A tryptophan stands out from a helix of the target, the putative HTH-type transcriptional regulator YybR from Actinomycetes, amid a mix of nonpolar and charged side chains. The starting design, a 67-residue minibinder, laid two helices across this site. Every structure and every effect on binding described here was computed, not measured.

Target sequence: MTRSRALDPNVCGVTAAIAVIDGKWKTALLWLLESGPRRPGELRRLLPGLTEKVLTQALREMETDGLVHREVHDVLPLKTEYSLTGFGRELSEALAPVSDWGHRRLERLTTAPEGRPAS

Starting binder sequence: SDEDDDGGESLETLIKKAIAAAYLYQWYKLRELRKNGEDPDPKKIQKIIQEAEELKDELLEEIKKRQ

The predicted pose of the binder on its target:
């Protein structure tokens, strides 16, 4: 095992977390599903350029990684919905504090109208 | 210099960092839309995704220039 430890998902927890969002659409899908279950058609309408084939593949990978749950309603025509699992929601919540800290920094920058002494 | 390089600065390492940075940027920018309480606007979503892809392409191009 001569791979760099910094990028080995079996050693570095940050790298392990990043591995599950490795793809153009996965962070957008994670974000959209934070607000509740969504059907594939909704996801495609909200993500211009996302084809059905690419969406299906991305969601399958996220399901394999334990981030999303696929529900099929067996009444009428089949209706498929995707939602975050508890583990998927944990990932989303684990990343949120960085944004909160960053907003507090922005407040410090915008509430100091006199020129900053060091930069 | 492929025999003693264990510092984590391989081409593969740099590429993975660039991809991770771009998609983390994308995710944080998208979350700012939700914190305003607004429903997702597909045009705003598309702009953020495009910005992240451009960031990724720029980082990857820079990495390749150094190889």
């Amino acid at each position: 095992m001569t791979r760099s430890r910094a990028l080995d998902p079996n050693v570095c927890g940050v790298t392990a977390a990043i591995a599950v969002i490795d793809g153009k659409w996965k962070t957008a899908l994670l974000w959209l599903l934070e607000s509740g279950p969504r059907r594939p058609g909704e996801l495609r309408r909200l993500l211009p350029g996302l084809t059905e084939k690419v969406l299906t593949q991305a969601l399958r990978e996220m399901e394999t990684d334990g981030l999303v749950h696929r529900e099929v309603h067996d009444v009428l025509p089949l209706k498929t919905e995707y939602s975050l699992t508890g583990f998927g929601r944990e990932l989303s919540e684990a990343l949120a504090p960085v944004s909160d800290w960053g907003h507090r920094r922005l407040e410090r920058l915008t509430t100091a109208p006199e020129g900053r002494p060091a930069s | 210099s492929d025999e003693d390089d264990d510092g984590g600065e391989s081409l593969e390492t740099l590429i993975k960092k660039a991809i991770a940075a771009a998609y983390l940027y994308q995710w944080y920018k998208l979350r700012e839309l939700r914190k305003n309480g607004e429903d997702p606007d597909p045009k705003k979503i598309q702009k953020i995704i495009q910005e992240a892809e451009e960031l990724k392409d720029e980082l990857l191009e820079e990495i390749k220039k150094r190889q």

That tryptophan, target Trp31, was surrounded by binder Trp27, Leu30, Leu33 and Arg34 from the first helix, Pro40 from the connecting loop and Ile45 from the second helix. The first helix also reached target Ile18 and Leu95, while the second ran past target Lys24, Trp25 and Pro48. Each design below carried edits to the running best binder, initially the starting sequence.

## Design 1: Ile45→Tyr

With Ile45→Tyr, binding was expected to fall far below that of the running best. Ile45, in the second helix, had rested against target Trp31 and Leu46. The variant could not be placed reliably, so crowding by the larger ring is only a possible explanation.

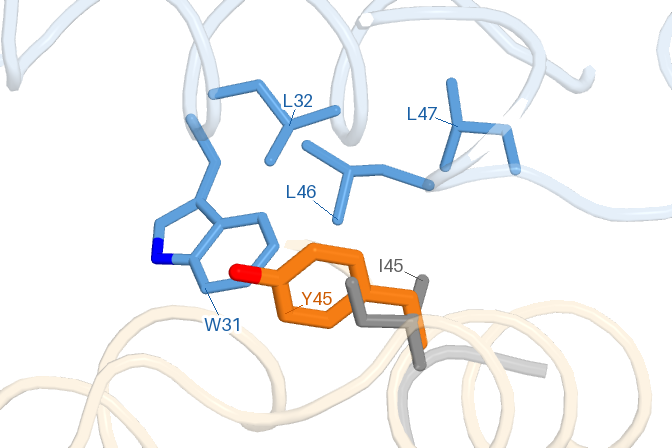
Ile45→Tyr overlaid on the earlier pose, with the old side chain gray, the new one orange, and target Trp31, Leu32, Leu46 and Leu47 blue. Dashes in these pictures mark polar contacts in a single prediction; the text follows the consensus of the predictions, so the two can differ.

## Design 2: Gln26→Arg and Trp27→Phe

The Gln26→Arg, Trp27→Phe variant seemed, in prediction, to bind less strongly than the running best. In the first helix, Gln26 had hydrogen-bonded to target Thr27 and the Lys24 backbone, while Trp27 had spanned target Thr27, Leu30, Trp31, Ser92 and Leu95. No trustworthy pose emerged, and neither edit could be blamed alone.

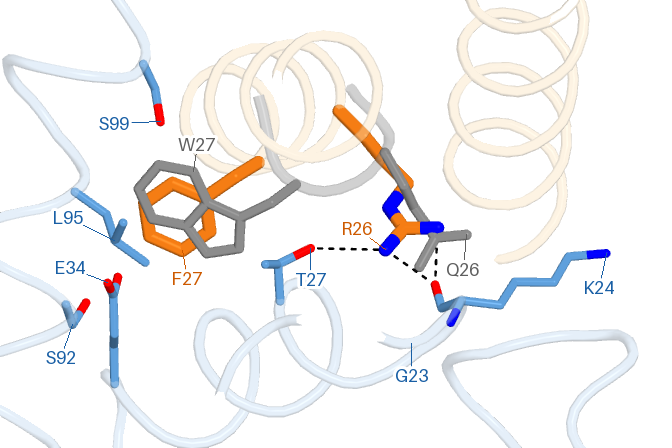
Gln26→Arg and Trp27→Phe, with target Lys24, Thr27, Ser92 and Leu95.

## Design 3: Trp27→Ala and Glu53→Tyr

Trp27→Ala and Glu53→Tyr modified the binder, and its predicted affinity fell. Alanine removed the broad ring that had reached from target Trp31 to Leu95, and tyrosine replaced a second-helix acid beside target Lys24. Either could have mattered, but the variant's placement was too uncertain to read.

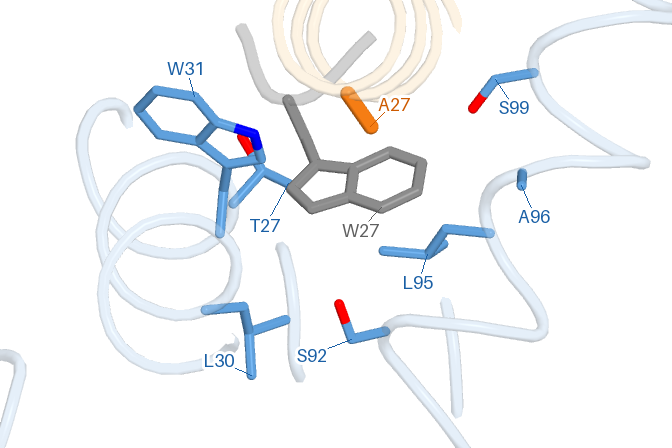
Trp27→Ala, with target Thr27, Leu30, Trp31 and Leu95.

## Design 4: Ile19→Lys and Glu53→Gln

Once Ile19→Lys and Glu53→Gln were made, binding was expected to increase, and this became the running best. Lys19, in the first helix, only grazed target Asp22, as isoleucine had, and Gln53 stayed against target Lys24. Elsewhere, binder Tyr23 gained contact with target Asp22, and binder Arg34 hydrogen-bonded to the target Trp31 backbone. A positive charge near Asp22 may have helped, though the edits were not separated.

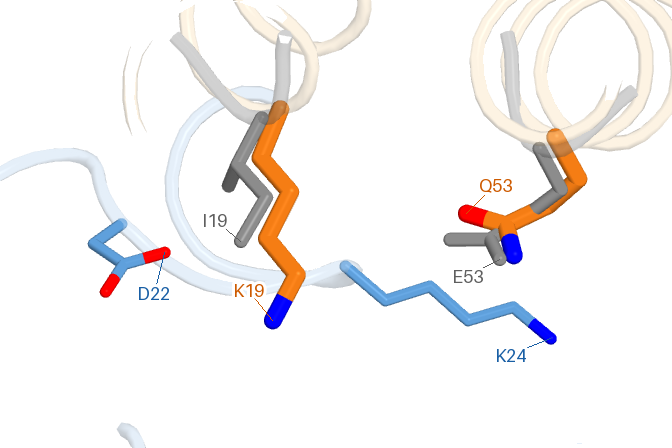
Ile19→Lys and Glu53→Gln, with target Asp22 and Lys24.

## Design 5: Ala20→Met and Leu30→Met

As modelled, the Ala20→Met, Leu30→Met variant seemed to bind less strongly than the running best. Both first-helix positions kept their target partners, Ile18 for the former and Ala28 and Trp31 for the latter. A hydrogen bond from the binder Tyr23 backbone to target Thr27 disappeared, but the contacts otherwise explained little.

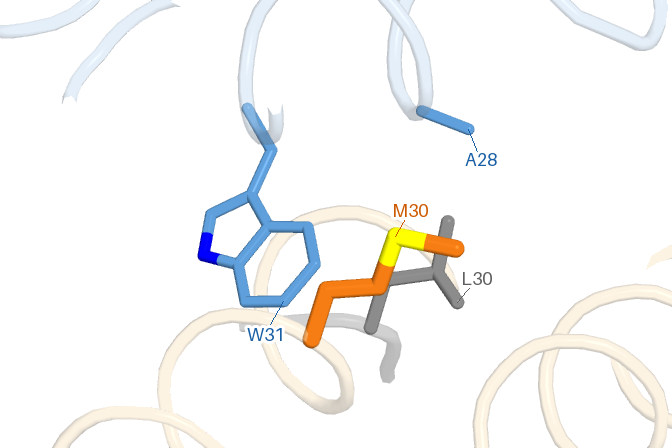
Leu30→Met, with target Ala28 and Trp31.

## Design 6: Gln46→Met

The binder was modified through Gln46→Met, and its predicted affinity rose. Glutamine at this second-helix position had only brushed target Pro48, whereas methionine settled against target Trp25, Leu47 and Pro48. A flexible nonpolar chain probably suited this greasy patch better than an amide, which is costly to strip of water. The edit was carried forward.

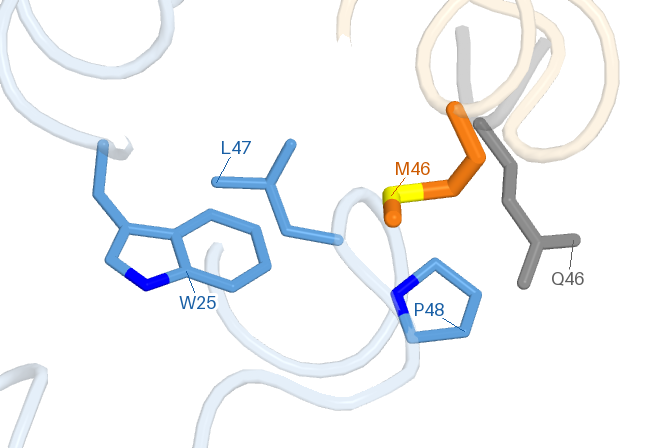
Gln46→Met, with target Trp25, Leu47 and Pro48.

## Design 7: Leu30→Met

With Leu30→Met alone, binding was expected to decrease relative to the running best. Methionine still lay against target Ala28 and Trp31, but its backbone lacked leucine's hydrogen bond to Trp31. Binder Glu32 also lost its bond to target His103. Since the Trp31 bond had survived in design 5, leucine's branched shape may be what mattered.

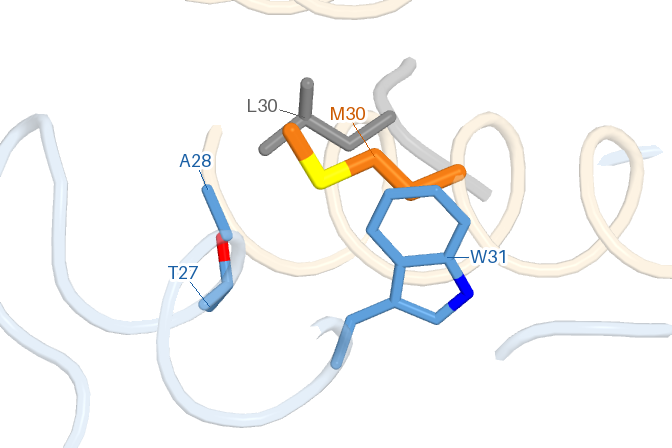
Leu30→Met, with target Thr27, Ala28 and Trp31.

## Design 8: Arg34→Leu and Gln53→Trp

The Arg34→Leu, Gln53→Trp variant appeared, by computation, to bind far less strongly than the running best. Arg34 had formed a salt bridge with target Glu34 and a hydrogen bond to the target Trp31 backbone, and leucine kept only the packing against Trp31. Trp53 touched target Lys24 as glutamine had. The lost polar contacts are a plausible cause, although the bulky tryptophan may have contributed.

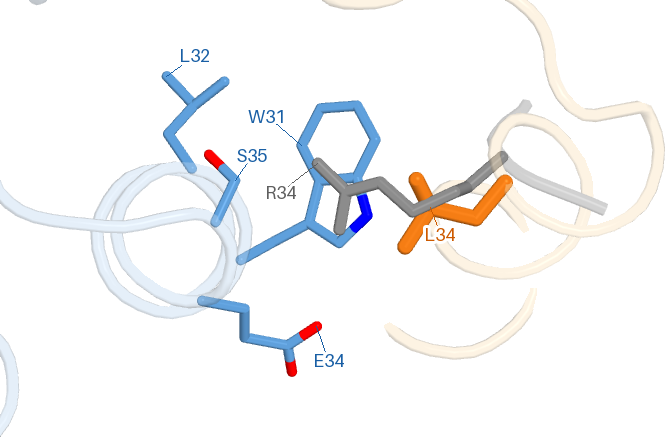
Arg34→Leu, with target Trp31, Leu32, Glu34 and Ser35.

## Design 9: Ala20→Ser and Leu30→Ser

Ala20→Ser and Leu30→Ser altered the binder, and its computed affinity fell sharply. Ser20 still met target Ile18, while Ser30 kept its contacts with target Trp31 but no longer reached Ala28. Both edits put a hydroxyl against nonpolar surface, which likely made burial less favorable.

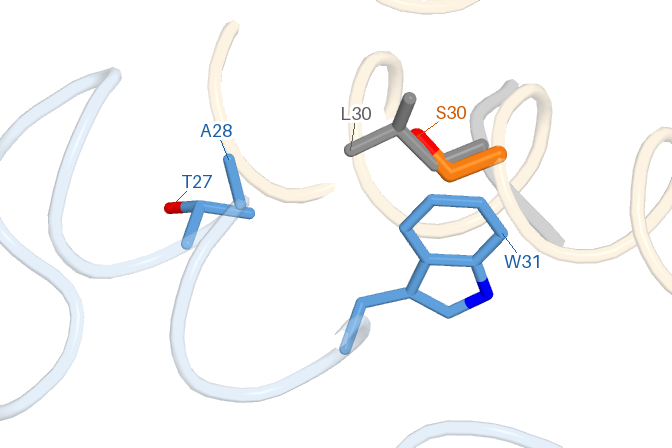
Leu30→Ser, with target Thr27, Ala28 and Trp31.

## Design 10: Tyr23→Ala and Leu33→Asp

Once Tyr23→Ala and Leu33→Asp entered the first helix, binding was expected to decrease. Tyr23 had covered the target loop from Asp22 to Lys24, but alanine touched only target Ile21. Leu33 had leaned on target Trp31, and aspartate found no lasting partner. Lost packing at either position could account for the decline.

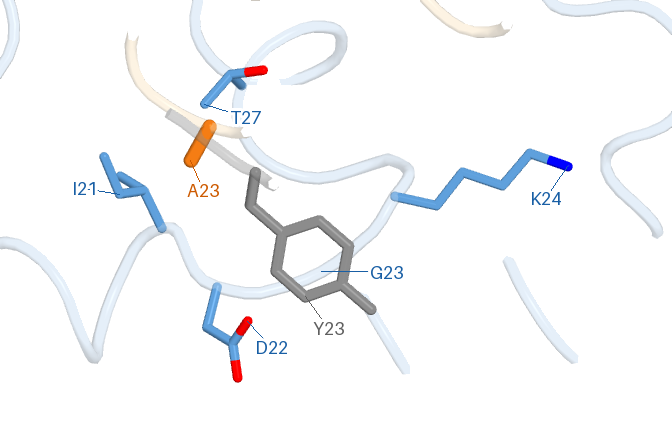
Tyr23→Ala, with target Ile21, Asp22, Gly23 and Lys24.

## Design 11: Arg34→Tyr and Pro40→Phe

The Arg34→Tyr, Pro40→Phe variant seemed, as predicted, to bind less strongly than the running best. In the binder loop, Phe40 added target Trp31 and Leu46 to proline's contact with Leu32. Tyr34 stayed against target Trp31 but gave up arginine's salt bridge and hydrogen bond. Extra aromatic packing apparently did not offset that loss, or perhaps the loss of proline's rigidity.

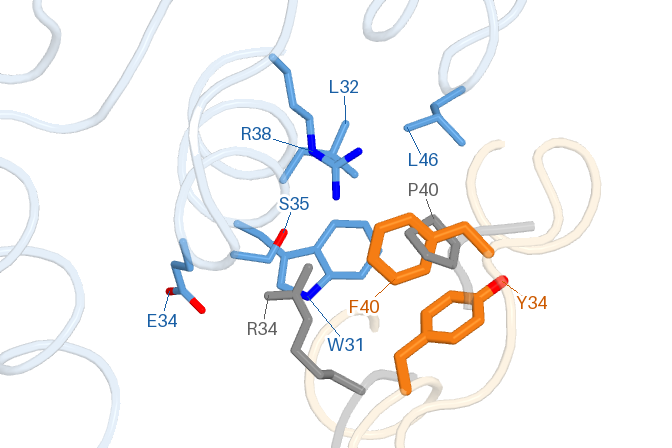
Arg34→Tyr and Pro40→Phe, with target Trp31, Leu32, Glu34 and Leu46.

## Design 12: Gln26→Arg and Met46→Gln

The binder was changed through Gln26→Arg and Met46→Gln, and its modelled affinity dropped steeply. The first edit replaced the amide bonded to target Lys24 and Thr27, and the second undid the favorable methionine beside target Trp25, Leu47 and Pro48. Both may have hurt, but there was no dependable pose to show how.

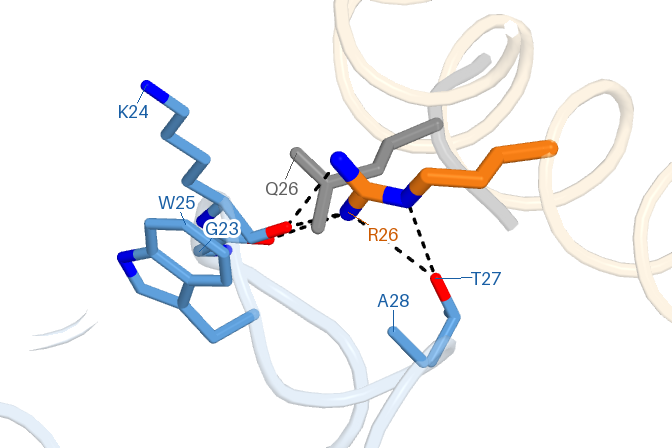
Gln26→Arg, with target Gly23, Lys24, Trp25 and Thr27.

## Design 13: Leu30→Ile and Leu33→Gly

With Leu30→Ile and Leu33→Gly in place, binding was expected to weaken relative to the running best. Ile30 retained packing against target Ala28 and Trp31 without the backbone hydrogen bond, and Gly33 lost contact with Trp31. Both residues also favor helices less than leucine does, so the first helix may have suffered too.

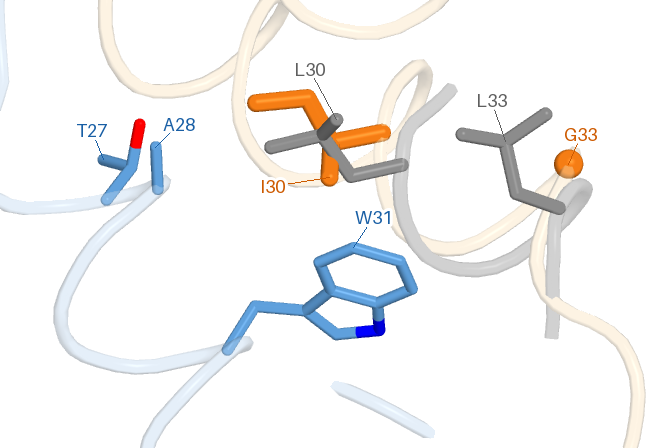
Leu30→Ile and Leu33→Gly, with target Thr27, Ala28 and Trp31.

## Design 14: Gln26→Arg

On its own, Gln26→Arg seemed in the prediction to bind far less strongly than the running best. Arginine kept hydrogen bonds to target Thr27 and the Lys24 backbone, and even added one to the Gly23 backbone. However, binder Tyr23 left target Gly23, and binder Leu24 left target Ile21. The long, charged side chain may have disturbed its neighbors, a reminder that added contacts need not mean a better fit.

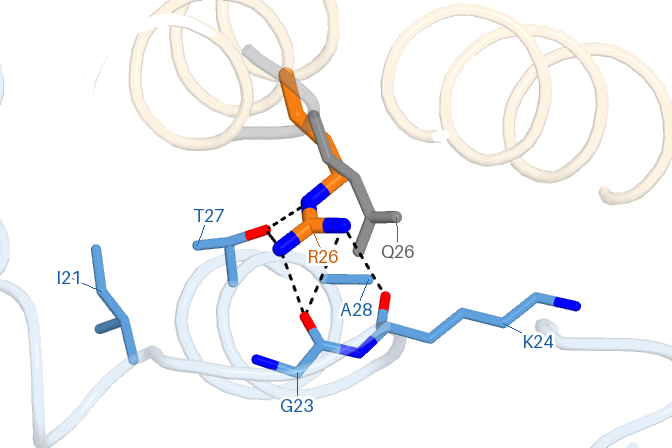
Gln26→Arg, with target Ile21, Gly23, Lys24 and Thr27.

## Design 15: Gly7→Ala and Glu32→Gln

Gly7→Ala and Glu32→Gln modified the binder, and its predicted affinity held about steady, so the running best stayed. Position 7, in a loop, had no stable target contact before or after. In the first helix, Gln32 lost glutamate's hydrogen bond to target His103, and Tyr28 parted from target Leu95 and Val98. Those contacts therefore seemed dispensable.

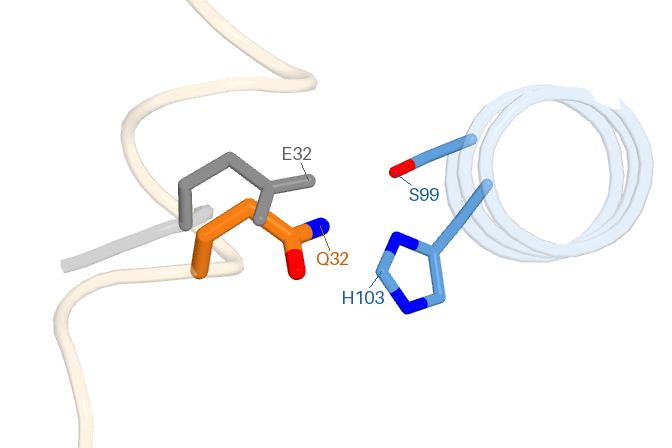
Glu32→Gln, with target Ser99 and His103.

## Design 16: Trp27→Arg and Pro40→Lys

Once Trp27→Arg and Pro40→Lys were introduced, binding was expected to decrease. Arg27 formed a salt bridge with target Glu34 and a hydrogen bond to the Ser92 backbone, but abandoned tryptophan's packing against target Thr27, Leu30, Trp31 and Leu95. Lys40 lost target Leu32 and only skimmed Leu46, and the binder shifted on the site. Polar contacts probably made a poor substitute for the ring, though the lysine may share the blame.

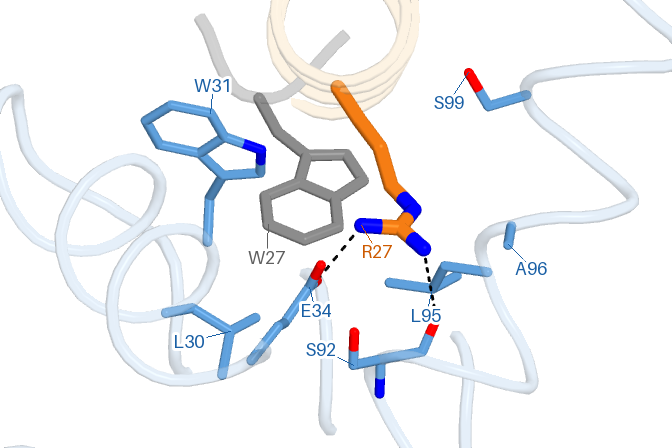
Trp27→Arg, with target Trp31, Glu34, Ser92 and Ser99.

## Design 17: Tyr23→Ile and Gln26→Arg

As computed, the Tyr23→Ile, Gln26→Arg variant seemed to bind less strongly than the running best. Ile23 kept target Asp22 but traded Gly23 and Lys24 for Ile18 and Ile21. Arg26 bonded to the target backbone at Gly23 instead of Lys24, and binder Trp27 lost target Thr27. Given design 14, arginine was the likelier liability.

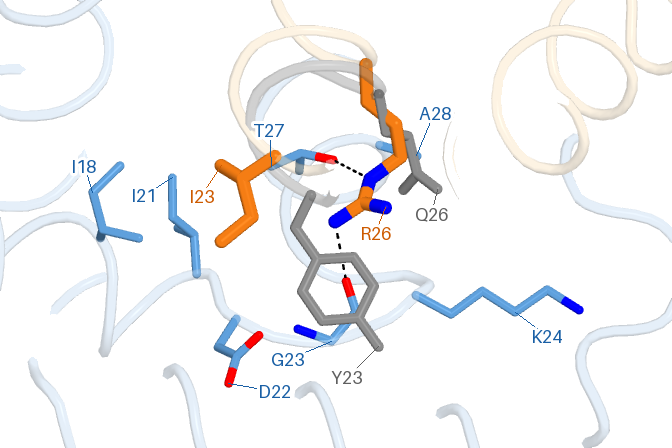
Tyr23→Ile and Gln26→Arg, with target Ile18, Ile21, Gly23 and Thr27.

## Design 18: Pro40→Ser and Ile49→Val

The binder was modified through Pro40→Ser and Ile49→Val, and its predicted affinity rose greatly, so both edits were kept. Ser40 gave up target Leu32 and hardly reached Leu46, while Val49, in the second helix, kept target Lys24 but lost Trp25. These local losses did not explain the gain. Farther away, binder Lys19 formed a salt bridge with target Asp22 and binder Lys16 met target Thr15, while binder Gln26 lost its hydrogen bonds. A more flexible loop or a smaller side chain may have let the helices reseat.

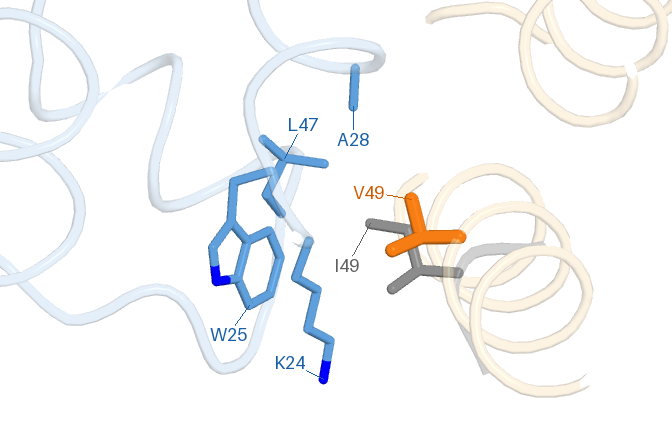
Ile49→Val, with target Lys24, Trp25, Ala28 and Leu47.

## What the predictions favor

Design 18 was the overall best, with a confidently modelled interface and far stronger predicted binding than the start. It carried Ile19→Lys, Pro40→Ser, Gln46→Met, Ile49→Val and Glu53→Gln.

Final binder sequence: SDEDDDGGESLETLIKKAKAAAYLYQWYKLRELRKNGEDSDPKKIMKIVQEAQELKDELLEEIKKRQ

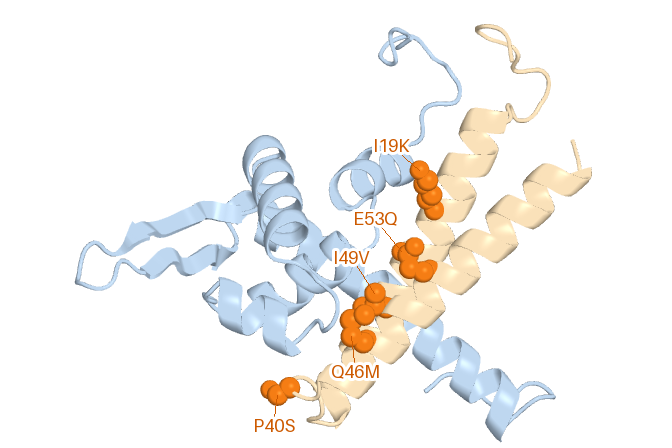
The whole final complex, with the target pale blue, the binder pale orange and side chains that differ from the start as orange spheres.

The predictions favored a closely shaped nonpolar rim around target Trp31, made of binder Trp27, Leu30 and Ile45, with binder Arg34 bridging to target Glu34 at its edge. They also favored methionine at binder position 46 against target Trp25, Leu47 and Pro48, the only gain traced to a single edit. Along the target loop from Asp22 to Lys24, the preferred binder offered a positive Lys19, an aromatic Tyr23 and neutral amides at 26 and 53. Lys19 and Gln53 were supported only as a pair, as were the small Ser40 and Val49.

The clearest things to avoid in the binder were arginine at 26, tyrosine at 45 and methionine at 30, each of which lowered predicted binding alone. Designs that replaced binder Ala20, Tyr23, Trp27, Leu33 or Arg34 also fared worse, though always alongside another edit, so the predictions more tentatively favored leaving those side chains in place.